Editing a minibinder against peptide-methionine (R)-S-oxide reductase

The target was a peptide-methionine (R)-S-oxide reductase from Alphaproteobacteria, or possibly one domain of it, a type of enzyme that repairs oxidized methionine. The site consisted mainly of a largely nonpolar helical surface and the proline-containing loop after it, with a second loop at its edge.

Target sequence: MNNRSPASAPSPSLKTASDPFMAAARRAVLEGATEPPFSSPLNQEGRAGLYSCAGCGAPLYKSSAKFPTSCGWPGFTQGTEGAIATRADHSHNMTRTEIHCARCGGHLGHVFDDGPTAQEHPEGTTMRHCVNGLALDFTPSGA

Starting binder, 74 residues: SKEKLERILKFMSPEDAEKVRKEYEKLMERVKNGDYEEDGPLVAEVPLKKGKYYLLPLNPKTIEFFILEKEEKQ

Here is the predicted structure of the unmutated complex.
Amino acid sequence: MNNRSPASAPSPSLKTASDPFMAAARRAVLEGATEPPFSSPLNQEGRAGLYSCAGCGAPLYKSSAKFPTSCGWPGFTQGTEGAIATRADHSHNMTRTEIHCARCGGHLGHVFDDGPTAQEHPEGTTMRHCVNGLALDFTPSGA
Amino acid sequence: SKEKLERILKFMSPEDAEKVRKEYEKLMERVKNGDYEEDGPLVAEVPLKKGKYYLLPLNPKTIEFFILEKEEKQ
Repeated sequence: MNNRSPASAPSPSLKTASDPFMAAARRAVLEGATEPPFSSPLNQEGRAGLYSCAGCGAPLYKSSAKFPTSCGWPGFTQGTEGAIATRADHSHNMTRTEIHCARCGGHLGHVFDDGPTAQEHPEGTTMRHCVNGLALDFTPSGA
Repeated sequence: SKEKLERILKFMSPEDAEKVRKEYEKLMERVKNGDYEEDGPLVAEVPLKKGKYYLLPLNPKTIEFFILEKEEKQ
């Protein structure tokens, strides 16, 4: 358990390790903050690949589950098997279903029942996982 | 930029937007004066109505920033 990380390297998501600004923003989101709508470049990310947890590196979403949304955050129909956990969120004047990384507990966002059906999308589930882009690291597939 | 800030502020009440704008201006004054640690971001916390606040991390080298909404848990 000790010495898990390399001596000179910080936590997983190492490509942002030399940028303390990004690390602070990602940490805040993983601890429950919400980024502004339409702010993530992942809203427009269309390449095949894998979205992993920015906190622990766990695979969370495949690009095949991603769909365009008008809400302003990256949208997915479902996570990889066992990757996404939920809890009730009884914030003021709202009841929502919070989603988080099942491995590390990092906050991802919320899930809603207004997503695409299987007729509308190959992986449609009627669910929309509405996810902070700052909580995700995208790795495009190789050629 | 100031234009990015104003676009984000449109999703807030006028009262909250003014509080955030004032804190952003304080951060930009610190950038102008070089009042920041080389390795750390500047971060403001903007308390709002009960149970809600914004975190405003800002990169003093590039002036990029986020405005992140957080609520107190039950």

All structures and binding outcomes here came from computation, and none was measured in an experiment.

In the starting model, binder P41, P57, N59, E64 and F66 gathered around target F21. The binder's third strand ran from that helix along the adjoining loop, where binder E69 made a backbone hydrogen bond with target T34. I8 and F11, in the binder's first helix, covered target P36, P37 and F38. Each round edited the parent sequence, meaning the best design up to that point.

1. P57L replaced a proline in the binder's second strand that rested against target F21. The edit was predicted to strengthen binding and was carried forward. Leucine lay against target A25 instead, while binder P41 lost contact with target P20 and binder L68 with A25. Leucine probably suited the small nonpolar side chains of this helix, and it also supplied the backbone NH that proline lacks.

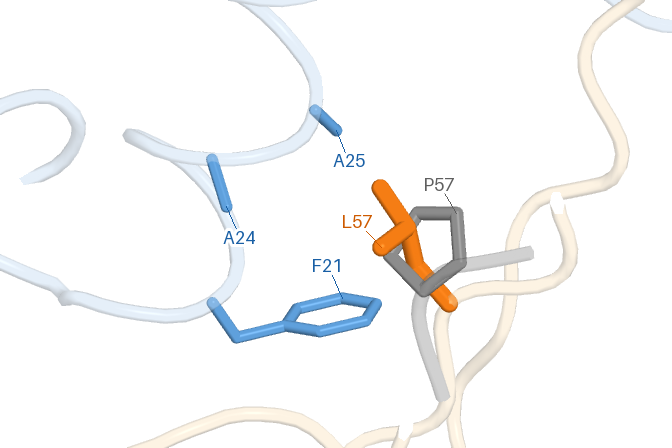
P57L beside target F21, A24 and A25, with the old side chain in gray, the new one in orange and target residues in blue. Here and below, any dashes link polar atoms that lie close in one sampled model; the text follows the consensus of the predictions, so the two can differ.

2. Y24F/L58V changed a tyrosine in the binder's second helix, which had no lasting target contact, and a second-strand leucine that grazed target F21. The pair came out ahead in the prediction and joined the parent sequence. Neither position changed its contacts, although binder E71 regained a hydrogen bond to target S91 seen in the starting model. Better packing within the binder was a possible cause, but neither edit could be credited alone.

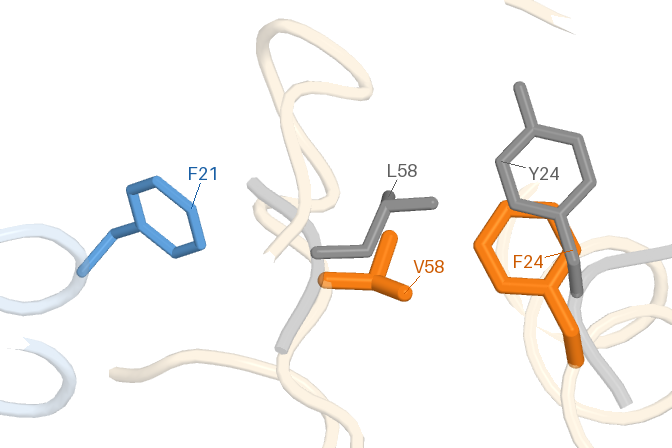
Binder edits L58V and Y24F, with target F21.

3. I67P put proline in the third strand, where isoleucine had only brushed target T34 and P36. It was strongly disfavored by the calculation, and no reliable bound arrangement emerged. Proline restricts the backbone and removes a hydrogen bond donor, so it may have distorted the strand between binder F66 and L68, both of which met the target.

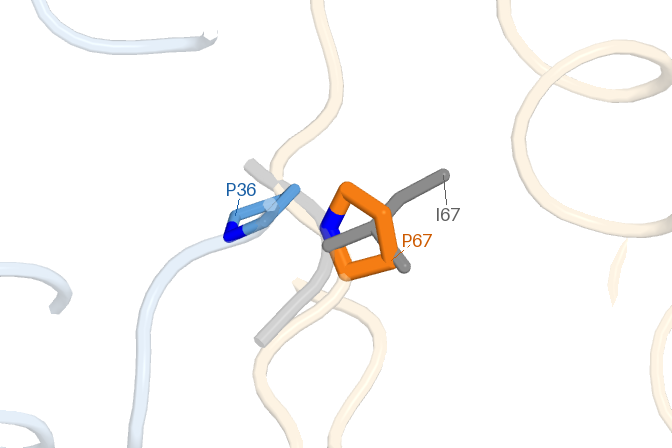
Binder edit I67P near target P36.

4. F66I exchanged the aromatic ring that contacted target F21, M22, A25 and L134 for a smaller, branched side chain. Predicted binding was about the same, and the parent sequence stayed. Isoleucine kept the contacts with F21, M22 and A25 but did not reach L134, suggesting that neither the ring nor that contact was essential.

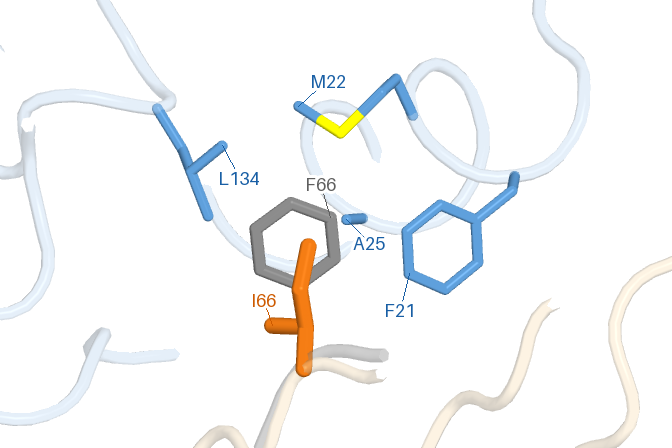
F66I among target F21, M22, A25 and L134.

5. K50N altered a binder loop lysine that made glancing contact with target H92. The calculation favored neither version, so lysine remained. The asparagine variant formed a hydrogen bond to H92 involving the backbone. Such a bond at the edge of an interface may merely replace one with water.

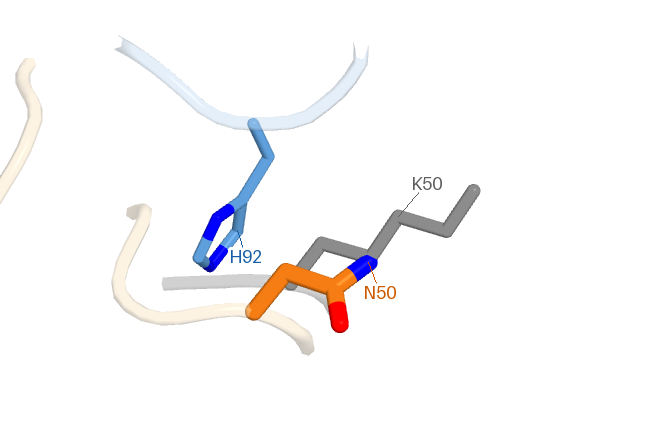
K50N next to target H92.

6. M28I/I67P combined an edit at a second-helix methionine, which had no persistent target contact, with proline in place of the isoleucine that skimmed target T34 and P36. This variant was predicted to bind far worse. Binder I28 stayed off the target and P67 leaned on target P36, but binder P41 and E64 both lost target F21. Given round 3, proline was the likely cause.

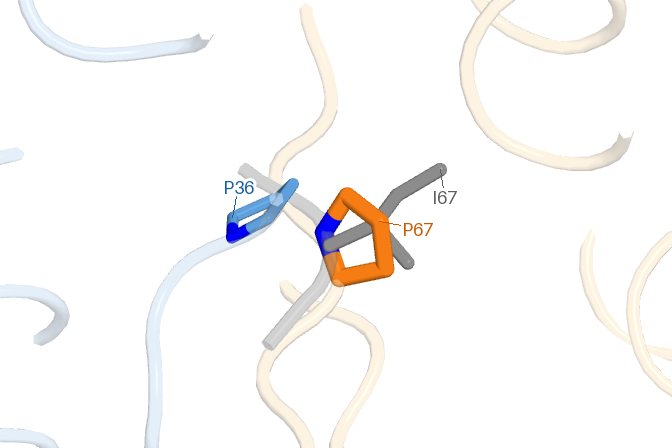
The I67P edit alongside target P36.

7. L68T/E69Y changed adjacent third-strand residues. Leucine had sat against target V29, A33 and E35, and glutamate had shared a backbone hydrogen bond with target T34. The pair came out far behind in the prediction. Tyrosine preserved that bond, whereas threonine contacted only T34. New contacts from binder P41 to target P20, binder L57 to target F21 and binder K70 to the backbone of target E31 did not compensate. Losing leucine's nonpolar reach was a plausible explanation, though the edits were not separated.

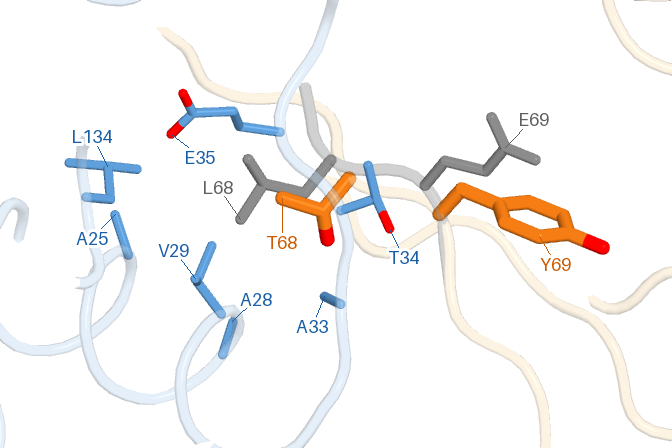
L68T/E69Y with target A25, A28, V29, A33, T34, E35 and L134.

8. F66Y added a hydroxyl to the ring lying among target F21, M22, A25 and L134. The edit was predicted to weaken binding. Tyrosine touched the same residues, and binder E71 lost its hydrogen bond to target S91. Since isoleucine had been tolerated here, the cost probably came from placing a polar group in nonpolar surroundings.

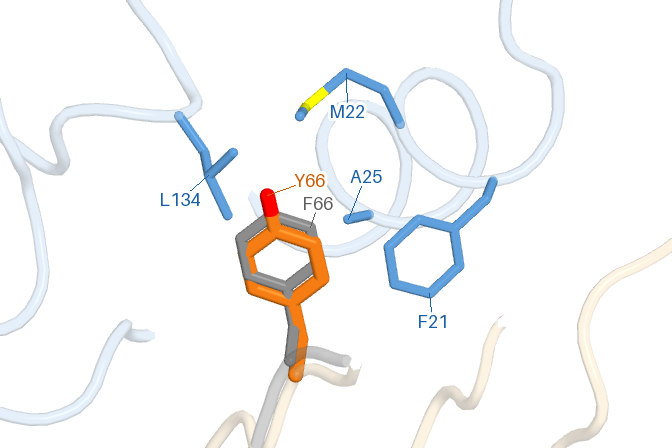
F66Y against target F21, M22, A25 and L134.

9. F11K/L57F replaced the first-helix phenylalanine covering target P37 and F38, along with the leucine that in the parent sequence contacted target A24 and A25. The result was expected to be a weaker binder. Lysine retained only P37. Binder F57 spread across target F21, A24, A25 and A28, while binder K70 reached target G32 and hydrogen bonded to the backbone of target E31. The loss at position 11 may have outweighed these additions, but this round could not assign the cost.

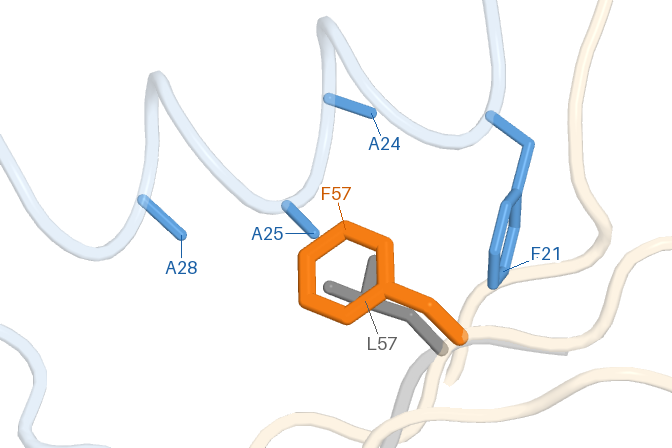
L57F facing target F21, A24, A25 and A28.

10. D16N removed a negative charge from a second-helix position with no consistent target contact. Predicted binding was essentially unchanged, and the edit was not kept. Asparagine also stayed clear of the target. The bond from binder E71 to target S91 disappeared, which suggested that it contributed little.

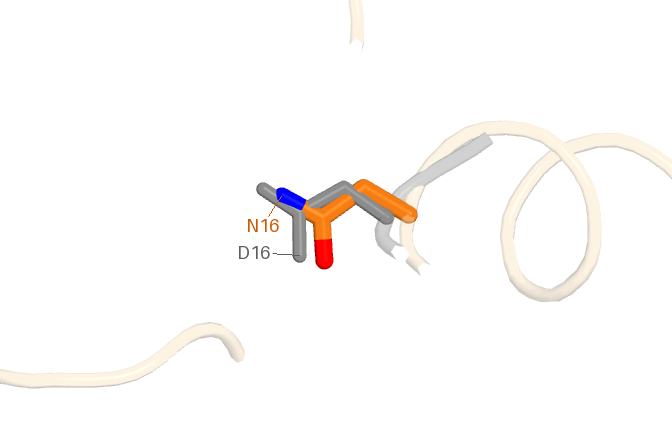
D16N, with no target residue near enough to be drawn.

11. L55A/E71N shortened a second-strand leucine that lightly touched target A28 and replaced the glutamate hydrogen bonded to target S91. The combination was disfavored by the calculation. Alanine had no stable target contact, and asparagine bonded to target H92 instead. Removing leucine's bulk may have loosened the binder's sheet or the rim of the interface, although an effect of asparagine could not be excluded.

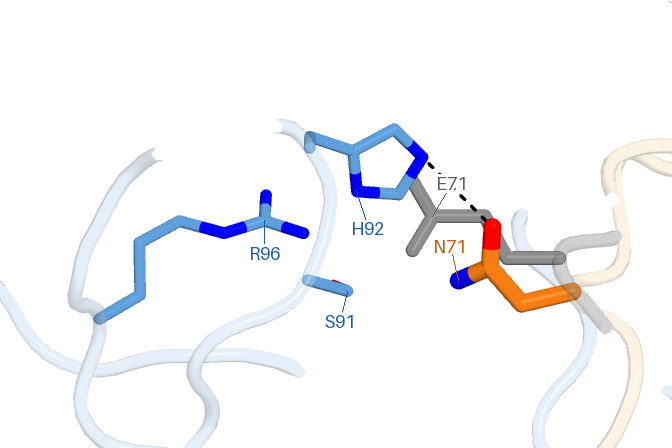
E71N near target S91, H92 and R96.

12. K50Y put an aromatic ring in place of the loop lysine that just reached target H92. It came out about level in the prediction and was not adopted. Tyrosine made no sustained contact with the target. Together with K50N, this suggested a peripheral position where side-chain chemistry mattered little.

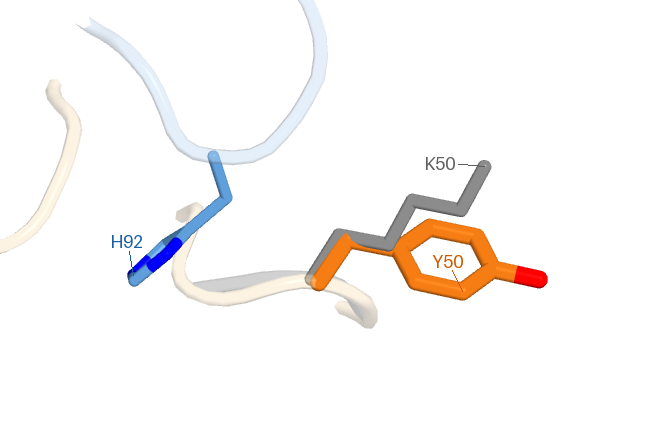
Binder edit K50Y and target H92.

13. I67W introduced a much larger side chain where isoleucine had grazed target T34 and P36. The variant was expected to be a far weaker binder. Tryptophan settled against P36, so the contacts alone did not explain the drop. Isoleucine's compact, beta-branched shape may have supported the strand and its fit within the binder in a way that neither tryptophan nor proline could.

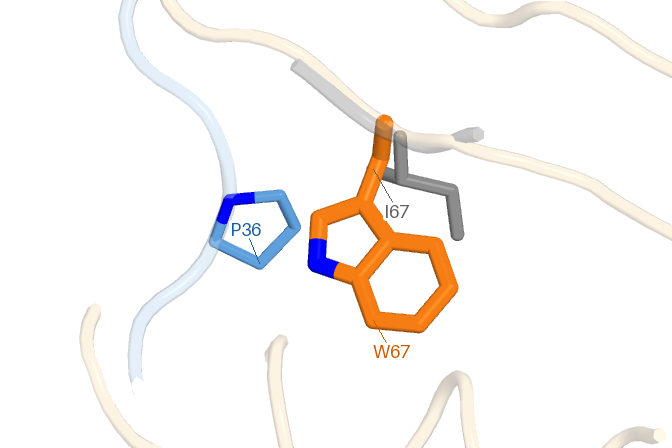
I67W beside target P36.

14. F11I/L57R replaced the ring over target P37 and F38 with isoleucine, and the leucine against target A24 and A25 with arginine. The pair was predicted to weaken binding greatly, and the binder could not be placed with confidence. A long, charged side chain would plausibly fit poorly against alanines, and isoleucine might cover the loop less well, but their separate effects were unknown.

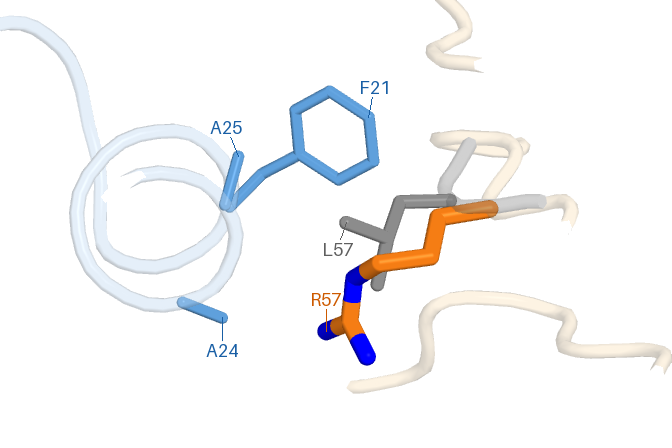
L57R with target F21, A24 and A25.

15. L57V trimmed the leucine lying on target A24 and A25. The calculation showed no clear preference, so leucine stayed. Valine contacted target F21, and binder P41 regained target P20, while binder L68 lost target A33 and binder E71 lost its bond to target S91. This patch apparently accepted either aliphatic side chain with some rearrangement.

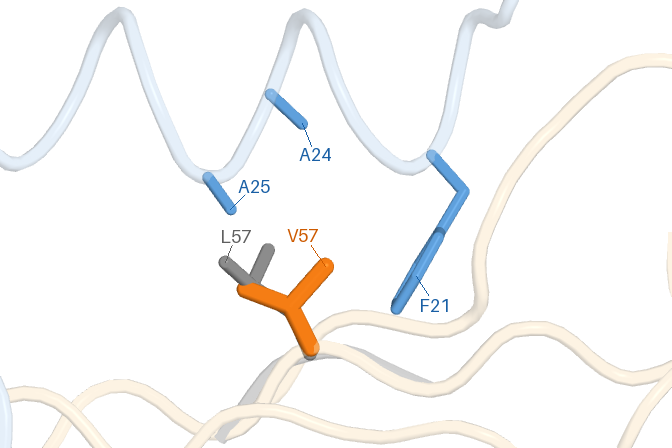
L57V next to target F21, A24 and A25.

16. E64G/I67E removed a third-strand side chain that lay against target F21 and placed a charge where isoleucine had brushed target T34 and P36. The design came out far behind in the prediction, with no dependable model of the complex. Glycine's flexibility and the loss of the nonpolar isoleucine could each have undermined the strand.

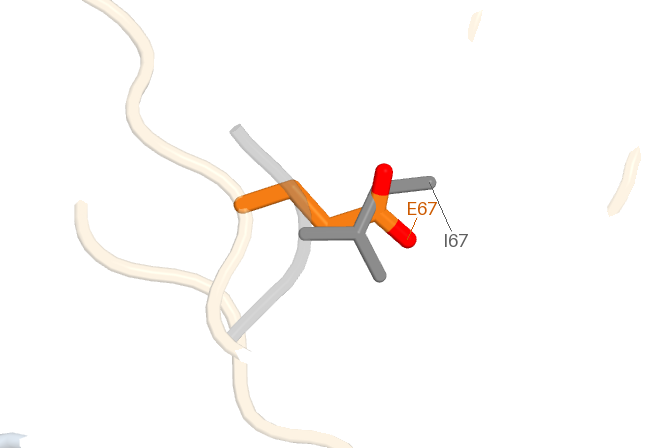
I67E, with no target residue within drawing distance.

17. E71S shortened the glutamate that hydrogen bonded to target S91. The variant was predicted to bind about as well as the parent sequence, which was retained. Serine lost that bond and only skimmed target H92. The bond again looked dispensable, making L55A the more likely, though unproven, source of the decline in round 11.

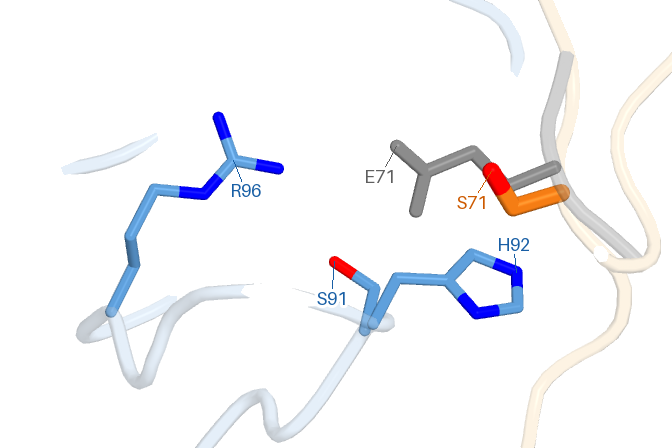
E71S with target S91, H92 and R96.

18. F11K, this time alone, replaced the phenylalanine resting on target P37 and F38. It was predicted to bind worse. Lysine contacted only F38, and its flexible, charged chain was probably a poor substitute for a flat ring against proline and phenylalanine. This edit could therefore have accounted for round 9, leaving the effect of L57F unresolved.

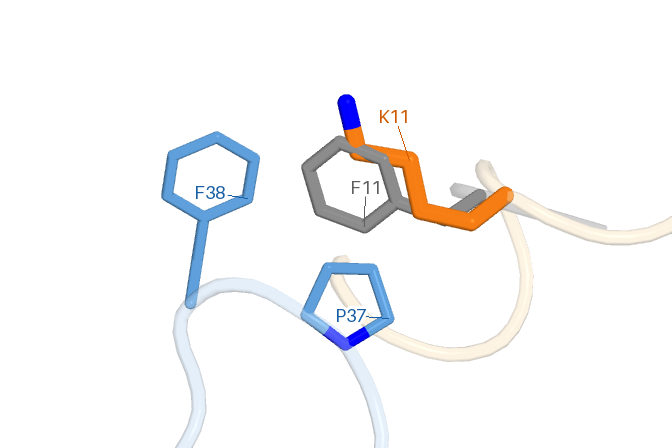
F11K beside target P37 and F38.

The best design overall was the parent sequence established in round 2, carrying Y24F/P57L/L58V. It was predicted to bind far better than the starting design, and its interface was modelled with confidence.

Final binder: SKEKLERILKFMSPEDAEKVRKEFEKLMERVKNGDYEEDGPLVAEVPLKKGKYYLLLVNPKTIEFFILEKEEKQ

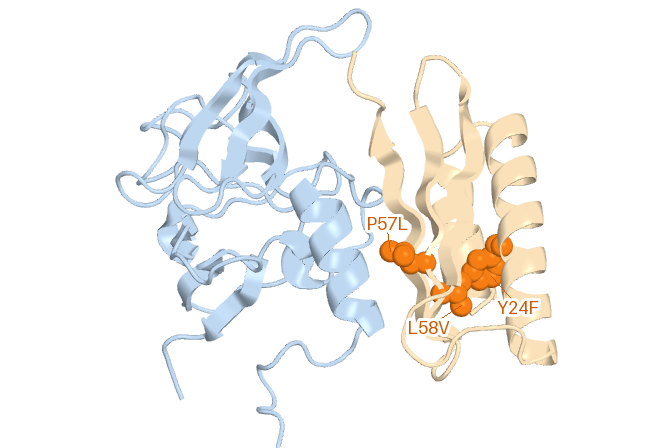
The whole final complex, with the target in pale blue, the binder in pale orange and side chains that differ from the start as orange spheres.

For this target, the predictions favored nonpolar coverage of the helix around F21 and A25, continued by an intact strand along the following loop. Binder position 57 did well with leucine or valine, and position 66 with phenylalanine or isoleucine. Leucine at 68 bridged target V29, A33 and E35, while position 69 held target T34 through its backbone. Phenylalanine at 11 was preferred to lysine over target P37 and F38. Isoleucine at 67 appeared important despite its slight target contact, since every variant replacing it fell far behind.

The calculations argued against proline or tryptophan at binder position 67, a hydroxyl on the ring at 66 and lysine at 11. Less certainly, because they were tested only in pairs, the edits to avoid included a charge at 57 or 67, glycine at 64 and smaller side chains at 55 or 68. Edits at 16, 50 and 71 offered no predicted gain, so the favored design preserved its nonpolar contacts and the strand carrying them, with little dependence on hydrogen bonds to target S91 or H92.